# Substitutions in a minibinder for the exodeoxyribonuclease 7 small subunit

The target is the bacterial exodeoxyribonuclease 7 small subunit.

Target sequence: MDFEKKLGRLEEIVQKMEKGDLALEESLKLFEEGVKLSRECHQRLNEAESKVKLLMSVGADGQPVTTDFTSEEN

Starting binder sequence: MSFDEFFERAVRFFAQNPDDPVVFRLFLRLFVAAAEGNGAISKEELMEKLRNSPWFRRNPRALRRILRAVERELQ

Predicted complex (target, then binder):
């Protein structure tokens, strides 16, 4: 399930639980799914943030790279 | 399932992300449904069960937060 679909499902879970006409076991199952989805969404955001920070760090150093330059600076 | 099982599982899952506002909101809605929709527990019984939960005893800020929210939502 991709990130956008996880967010959509999480919103659906919130709406179903706000409505409040579920049996206890059904409510618990939705809650458990919501916790899992929320954790997965946060993990995806943290991974994306880390990639952005890495790219910014490489860009800040701005050194030539490639076959002739390799990732080493000398 | 018994209410004790329901409560224990709910707290276990809540404890995975206790600072997440979405998780907190859903956790609260579980107990509102139990008290208002199903009559499985009274407000007073729920608050006592929360106070006696081992996880909430170790996490007093979380306990205060959920007790305050339960008081608002059920009355």
């Amino acid at each position: 399930m991709d990130f956008e679909k996880k967010l959509g499902r999480l919103e659906e879970i919130v709406q179903k639980m706000e409505k409040g006409d579920l049996a206890l076991e059904e409510s618990l199952k939705l809650f458990e799914e919501g916790v899992k989805l929320s954790r997965e969404c946060h993990q995806r955001l943290n991974e994306a943030e880390s990639k952005v920070k890495l790219l910014m760090s490489v860009g800040a150093d701005g050194q030539p790279v490639t076959t002739d330059f390799t990732s080493e600076e000398n | 399932m018994s209410f004790d099982e329901f409560f224990e599982r709910a707290v276990r899952f809540f404890a995975q992300n206790p600072d997440d506002p979405v998780v907190f909101r859903l956790f609260l809605r579980l107990f509102v449904a139990a008290a208002e929709g199903n009559g499985a527990i009274s407000k007073e019984e729920l608050m006592e069960k929360l106070r006696n939960s081992p996880w909430f005893r170790r996490n007093p800020r979380a306990l205060r937060r959920i007790l305050r929210a339960v008081e608002r939502e059920l009355q």

Every structure and outcome here is a computed prediction, with no binding measurement behind it.

## The hydrophobic patch and its rim

Would the binder be expected to hold the target more firmly with Phe13Ala?

Result: Yes, more firmly than the starting design, as predicted. In binder helix 1, Phe13 lies against target Phe31, Glu32 and Val35. Alanine gives up Val35, and binder Arg29 leaves target Met17, but binder Phe14 and Asn17 now reach target Phe31 and Arg39, respectively. Removing the ring may let the helix settle closer. This mutant becomes the reference, on which later mutants are built and judged.

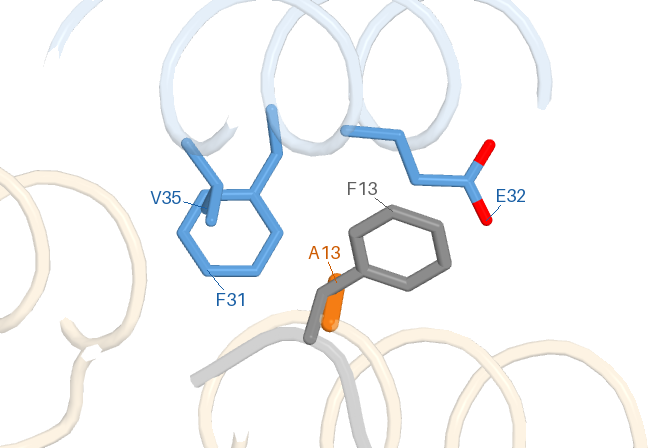
Phe13Ala, with the old side chain gray, the new one orange, and target Phe31, Glu32 and Val35 blue. Dashes in these pictures mark polar contacts in a single prediction; the text follows the consensus of the predictions, so the two can differ.

Does the Leu26Ile mutant bind less or more avidly than the reference?

Result: About equally avidly, by prediction. In binder helix 2, isoleucine keeps leucine's hydrophobic contacts with target Val14, Met17 and Phe31 and adds Gly34. A similar volume apparently serves as well, and Leu26 stays.

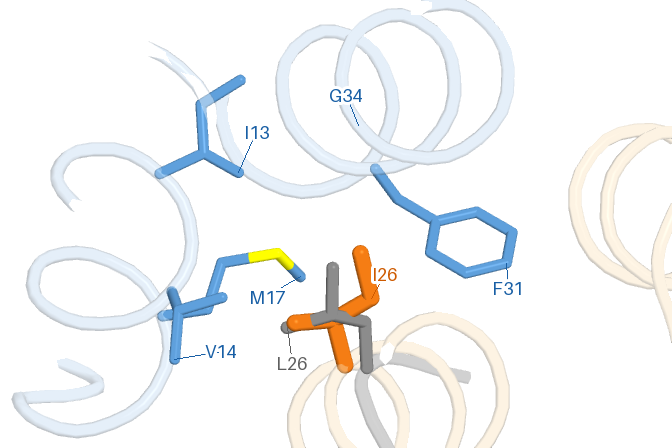
Leu26Ile among target Val14, Met17, Phe31 and Gly34.

What's the verdict on Arg29Val?

Result: Unfavourable, with weaker predicted binding. Arg29, in binder helix 2, forms a salt bridge with target Glu18 and a hydrogen bond to its backbone. Valine touches target Met17 and Glu18 but can make neither polar link, which probably explains the loss.

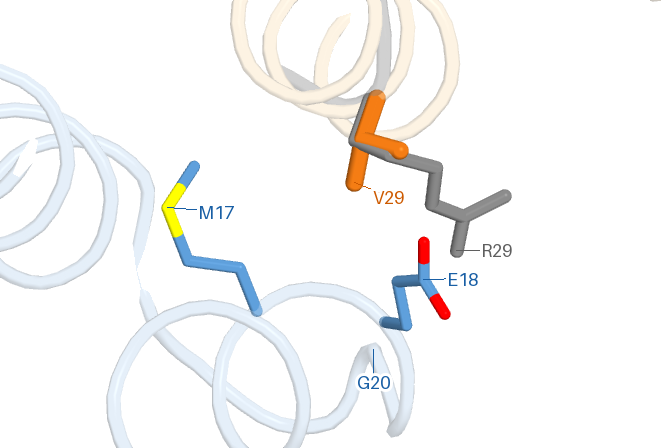
Arg29Val beside target Met17, Glu18 and Gly20.

Is binding gained or reduced with Met1Asp?

Result: Neither; computed binding is about unchanged. At the binder's N-terminus, methionine rests on target Glu25 and Leu28, whereas aspartate finds no lasting partner. Two new contacts may compensate: binder Arg9 pairs with target Glu25, and binder Ala34 meets target Leu24.

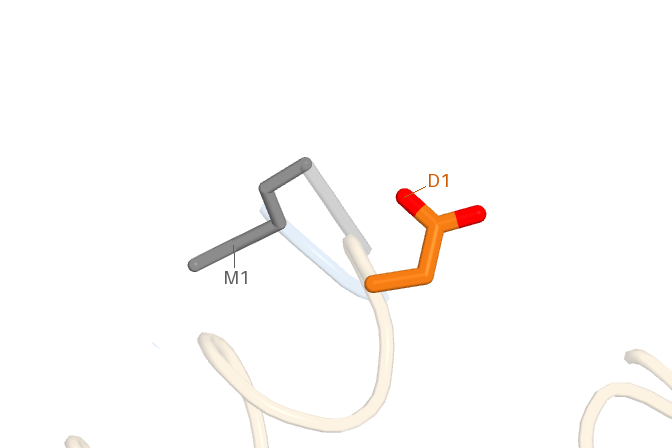
Met1Asp, with the old binder overlaid on the new pose.

Would Leu26Trp give the binder a firmer hold?

Result: No, a far weaker one is predicted. Tryptophan keeps leucine's contacts with target Val14, Met17 and Phe31 and adds Gly34, but binder Arg29 loses its salt bridge to target Glu18. The large ring may be too bulky for this site.

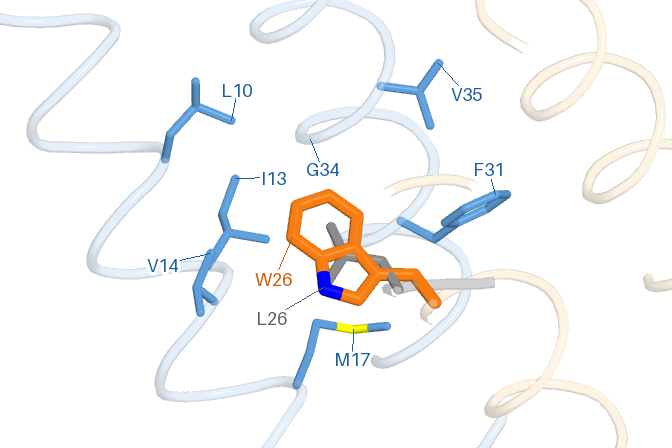
Leu26Trp among target Val14, Met17, Phe31 and Gly34.

## Along binder helices 1 and 2

Does the Arg9Pro mutant bind less or more avidly than the reference?

Result: About equally avidly, as modelled. In binder helix 1, Arg9 leans on target Leu28 and forms a salt bridge with target Glu32. Proline keeps only the Leu28 contact, suggesting that the bridge contributes little.

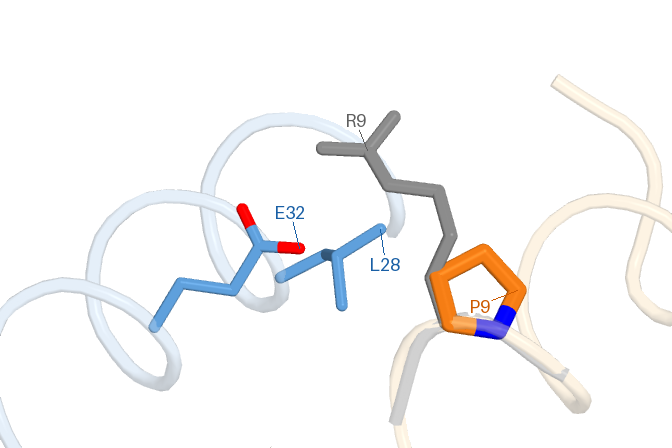
Arg9Pro beside target Leu28 and Glu32.

What's the verdict on Asn17Glu?

Result: Neutral, with little predicted change. In the binder loop after helix 1, asparagine touches target Arg39. Glutamate also reaches target Val35, but forms no salt bridge with Arg39 despite their opposite charges.

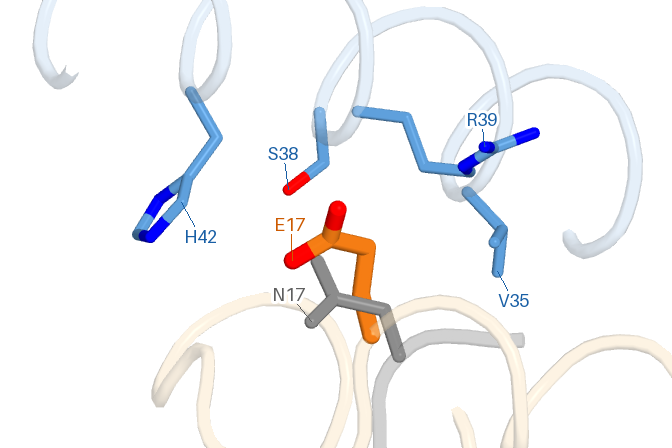
Asn17Glu near target Val35, Ser38, Arg39 and His42.

Is binding gained or reduced with Leu26Phe?

Result: Greatly reduced, in the prediction. Phenylalanine adds target Ile13 and Gly34 to leucine's partners, so touching more residues need not mean fitting better. With both aromatics costly and isoleucine tolerated, this site seems to suit a medium-sized aliphatic side chain.

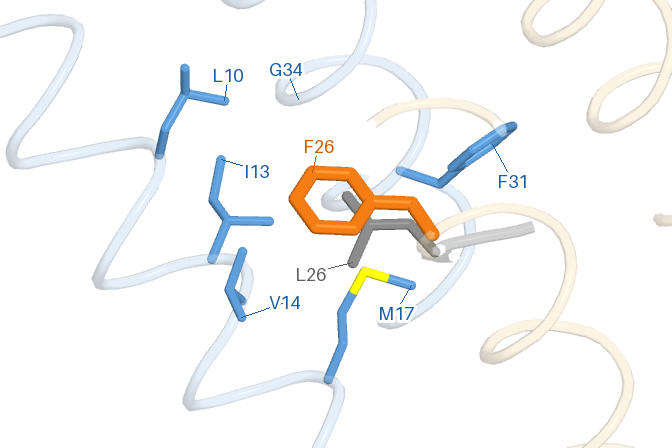
Leu26Phe among target Ile13, Val14, Met17, Phe31 and Gly34.

Would the binder hold on more firmly with Gln16Glu?

Result: No, it is expected to hold about as firmly as before. This helix 1 position trades contact with target Val35 for a salt bridge to target Arg39, while binder Asn17 loses touch with that arginine. The changes may cancel out.

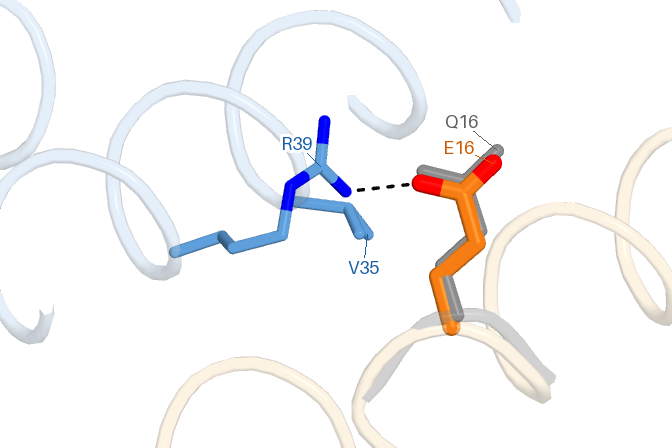
Gln16Glu beside target Val35 and Arg39.

Is the Arg9Val mutant a less or more avid binder than the reference?

Result: Less avid, by prediction. Like proline, valine keeps target Leu28 and drops the bridge to target Glu32, so the missing bridge alone is an unlikely cause. Binder Asn17 also leaves target Arg39, but the contacts offer no clear explanation.

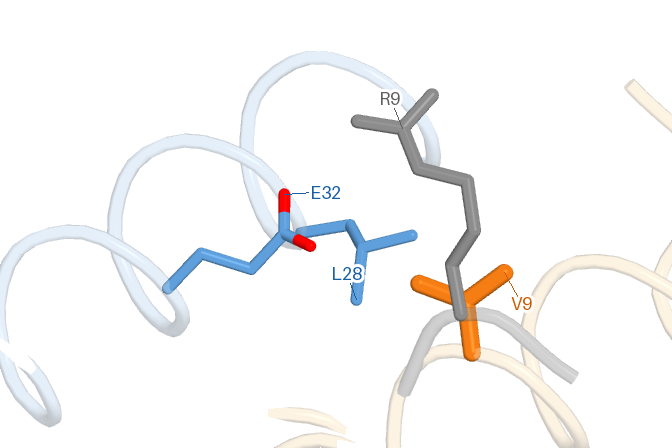
Arg9Val facing target Leu28 and Glu32.

What's the verdict on Arg9Ala?

Result: Neutral; modelled binding is much the same. Alanine also retains target Leu28 without bridging to target Glu32. The cost of valine therefore seems particular to that residue, perhaps because it branches so close to the helix backbone.

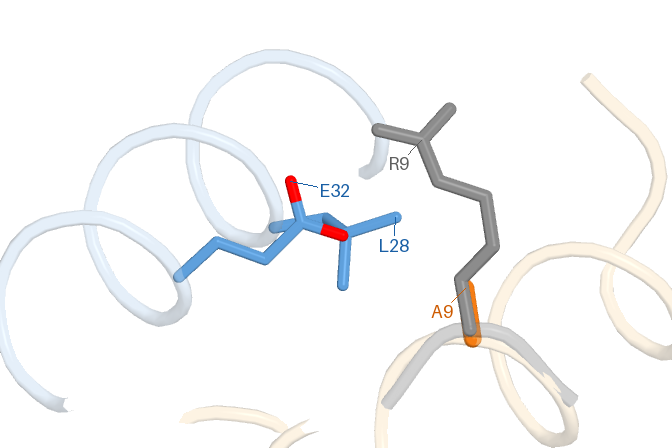
Arg9Ala next to target Leu28 and Glu32.

## The edges of the interface and beyond

Is binding gained or reduced with Asn38Val?

Result: Neither, as computed. At the end of binder helix 2, both side chains sit against target Leu24, which binder Ala34 also touches in the mutant. The added hydrophobic character brings no evident benefit.

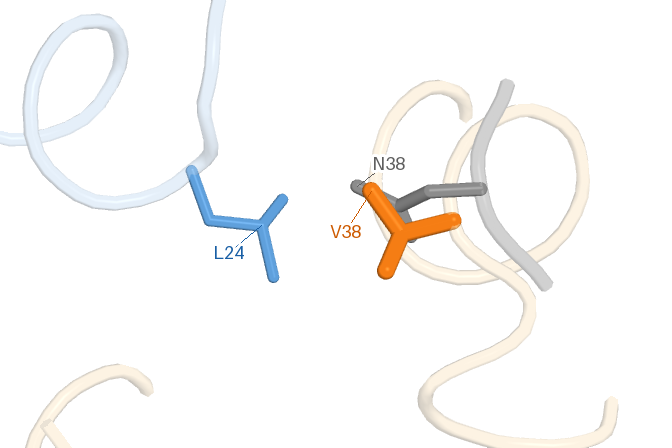
Asn38Val against target Leu24.

Would Trp55Phe make the binder hold more firmly?

Result: No, the predicted hold is about the same. Neither ring makes sustained contact with the target from this position in binder helix 4. The reference still carries only Phe13Ala.

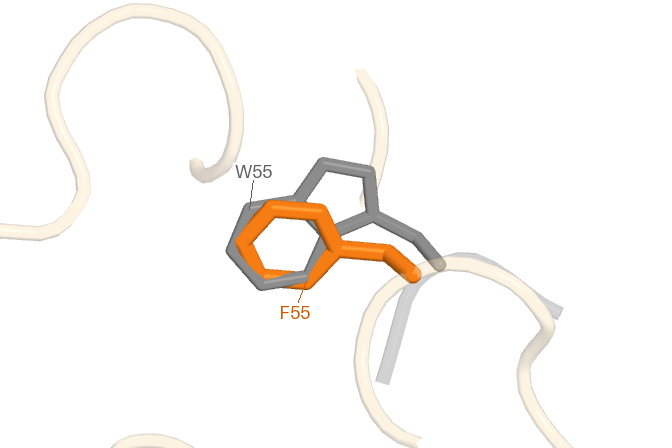
Trp55Phe, with no target residue near enough to be drawn.

Does the Asn17Ala mutant bind less or more avidly than the reference?

Result: More avidly, as predicted. Alanine touches target Arg39 just as asparagine does, so the contacts do not explain the gain. A small nonpolar side chain may sit more easily in this binder loop than asparagine or glutamate. The substitution joins Phe13Ala in the reference.

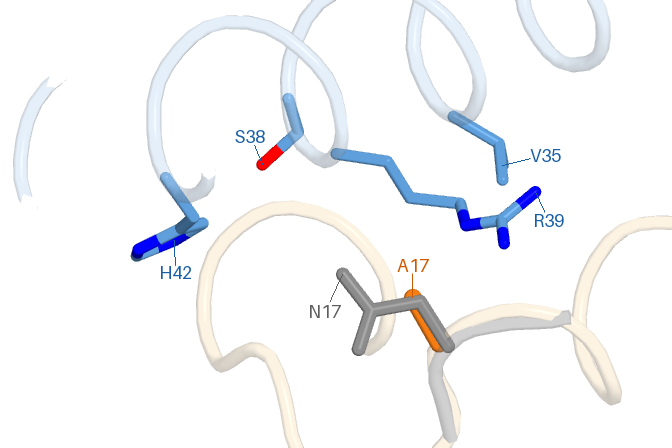
Asn17Ala near target Val35, Ser38, Arg39 and His42.

What's the verdict on Ala33Asn?

Result: Favourable: predicted binding improves. Ala33, in binder helix 2, has no stable target partner, whereas asparagine hydrogen-bonds to the backbone of target loop residues Asp21 and Leu22. Binder Asn38 also gains a bond to the Leu22 backbone, and binder Ala40 meets target Leu24. An amide suits exposed backbone groups and plausibly anchors this loop. This mutant becomes the reference.

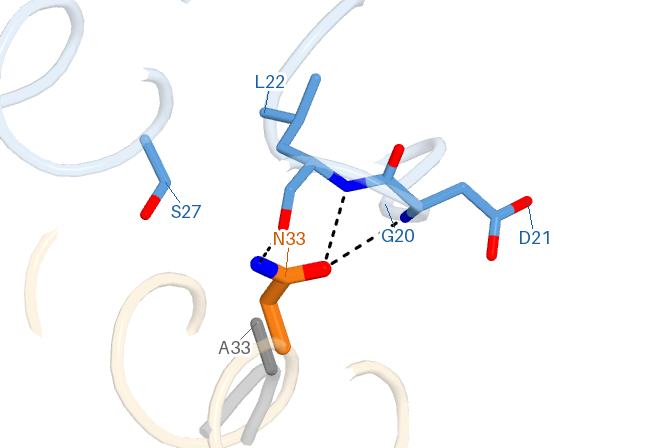
Ala33Asn beside target Gly20, Asp21, Leu22 and Ser27.

## The face of binder helix 1

Is binding gained or reduced with Gln16Glu in this new reference?

Result: Neither; the prediction is again about unchanged. Binder Gln16 now lies against target Arg39 and hydrogen-bonds to it. Glutamate keeps the packing and forms a salt bridge instead, apparently an even exchange.

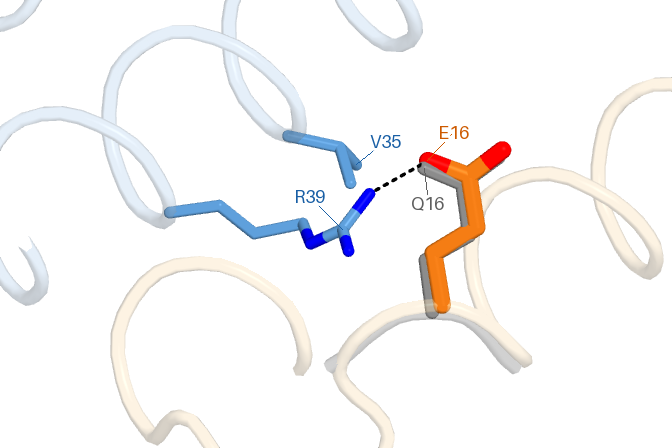
Gln16Glu near target Val35 and Arg39.

Would the binder hold the target more firmly with Phe3Tyr?

Result: No, less firmly, as modelled. Binder Phe3 only grazes target Leu24, and tyrosine makes no persistent contact. Binder Asn33 swaps its backbone bond from target Leu22 to Met17, while binder Asn38 loses both target Leu22 and Leu24. The added hydroxyl may indirectly unsettle the hold on the target loop.

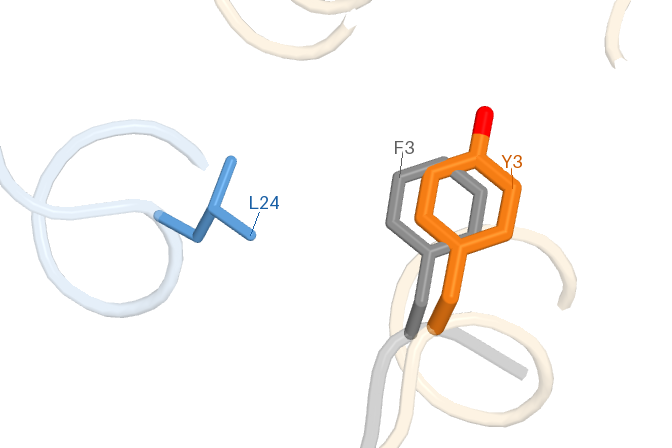
Phe3Tyr near target Leu24.

Does the Arg9Asp mutant bind less or more avidly than the reference?

Result: About equally avidly, by prediction. Aspartate keeps target Leu28 but replaces the salt bridge with a like charge near target Glu32. Elsewhere, binder Arg29 and Asn33 gain packing against target Met17 and Leu22, respectively, and binder Leu30 leaves target Leu28. Charge at position 9 seems to matter little, and Arg9 stays.

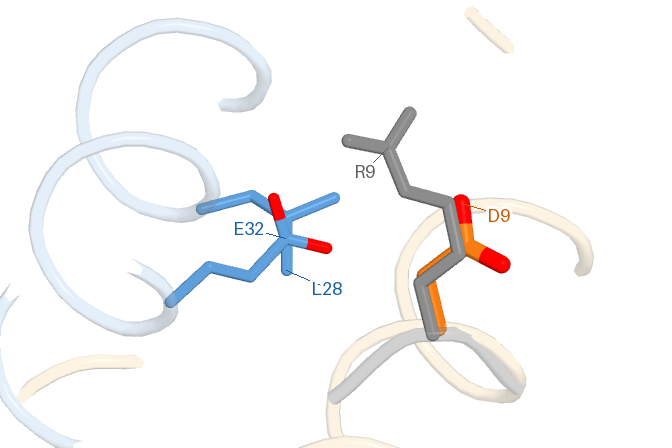
Arg9Asp beside target Leu28 and Glu32.

## The whole interface

The best design combines Phe13Ala, Asn17Ala and Ala33Asn. It is predicted to bind far better than the starting design, with a confidently modelled interface.

Final binder sequence: MSFDEFFERAVRAFAQAPDDPVVFRLFLRLFVNAAEGNGAISKEELMEKLRNSPWFRRNPRALRRILRAVERELQ

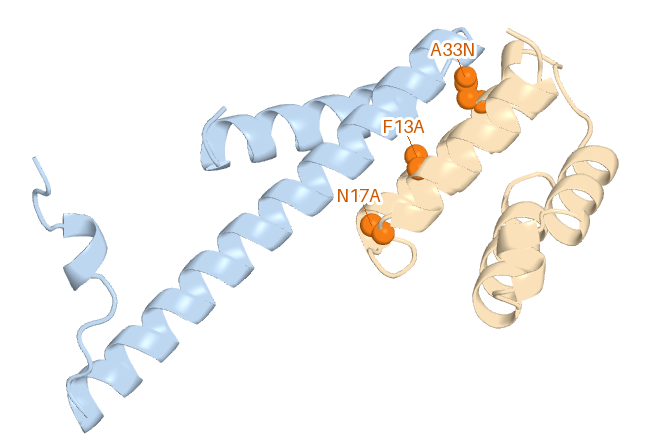
The final complex, with the target pale blue, the binder pale orange, and Phe13Ala, Asn17Ala and Ala33Asn as orange spheres.

The predictions favour a hydrophobic centre, where binder Phe14, Val23, Leu26, Phe27 and Leu30 surround target Phe31. Of these, only position 26 is varied, and it suits leucine or isoleucine. Nearby, they favour a small alanine at binder positions 13 and 17.

At the rim, they favour binder Arg29 paired with target Glu18, and binder Asn33 bonded to the backbone of target Asp21 and Leu22. Salt bridges from binder positions 9 and 16 bring no clear predicted advantage. The binder substitutions to avoid, on these predictions, are above all aromatic rings at position 26, followed by valine at 9 or 29 and tyrosine at 3.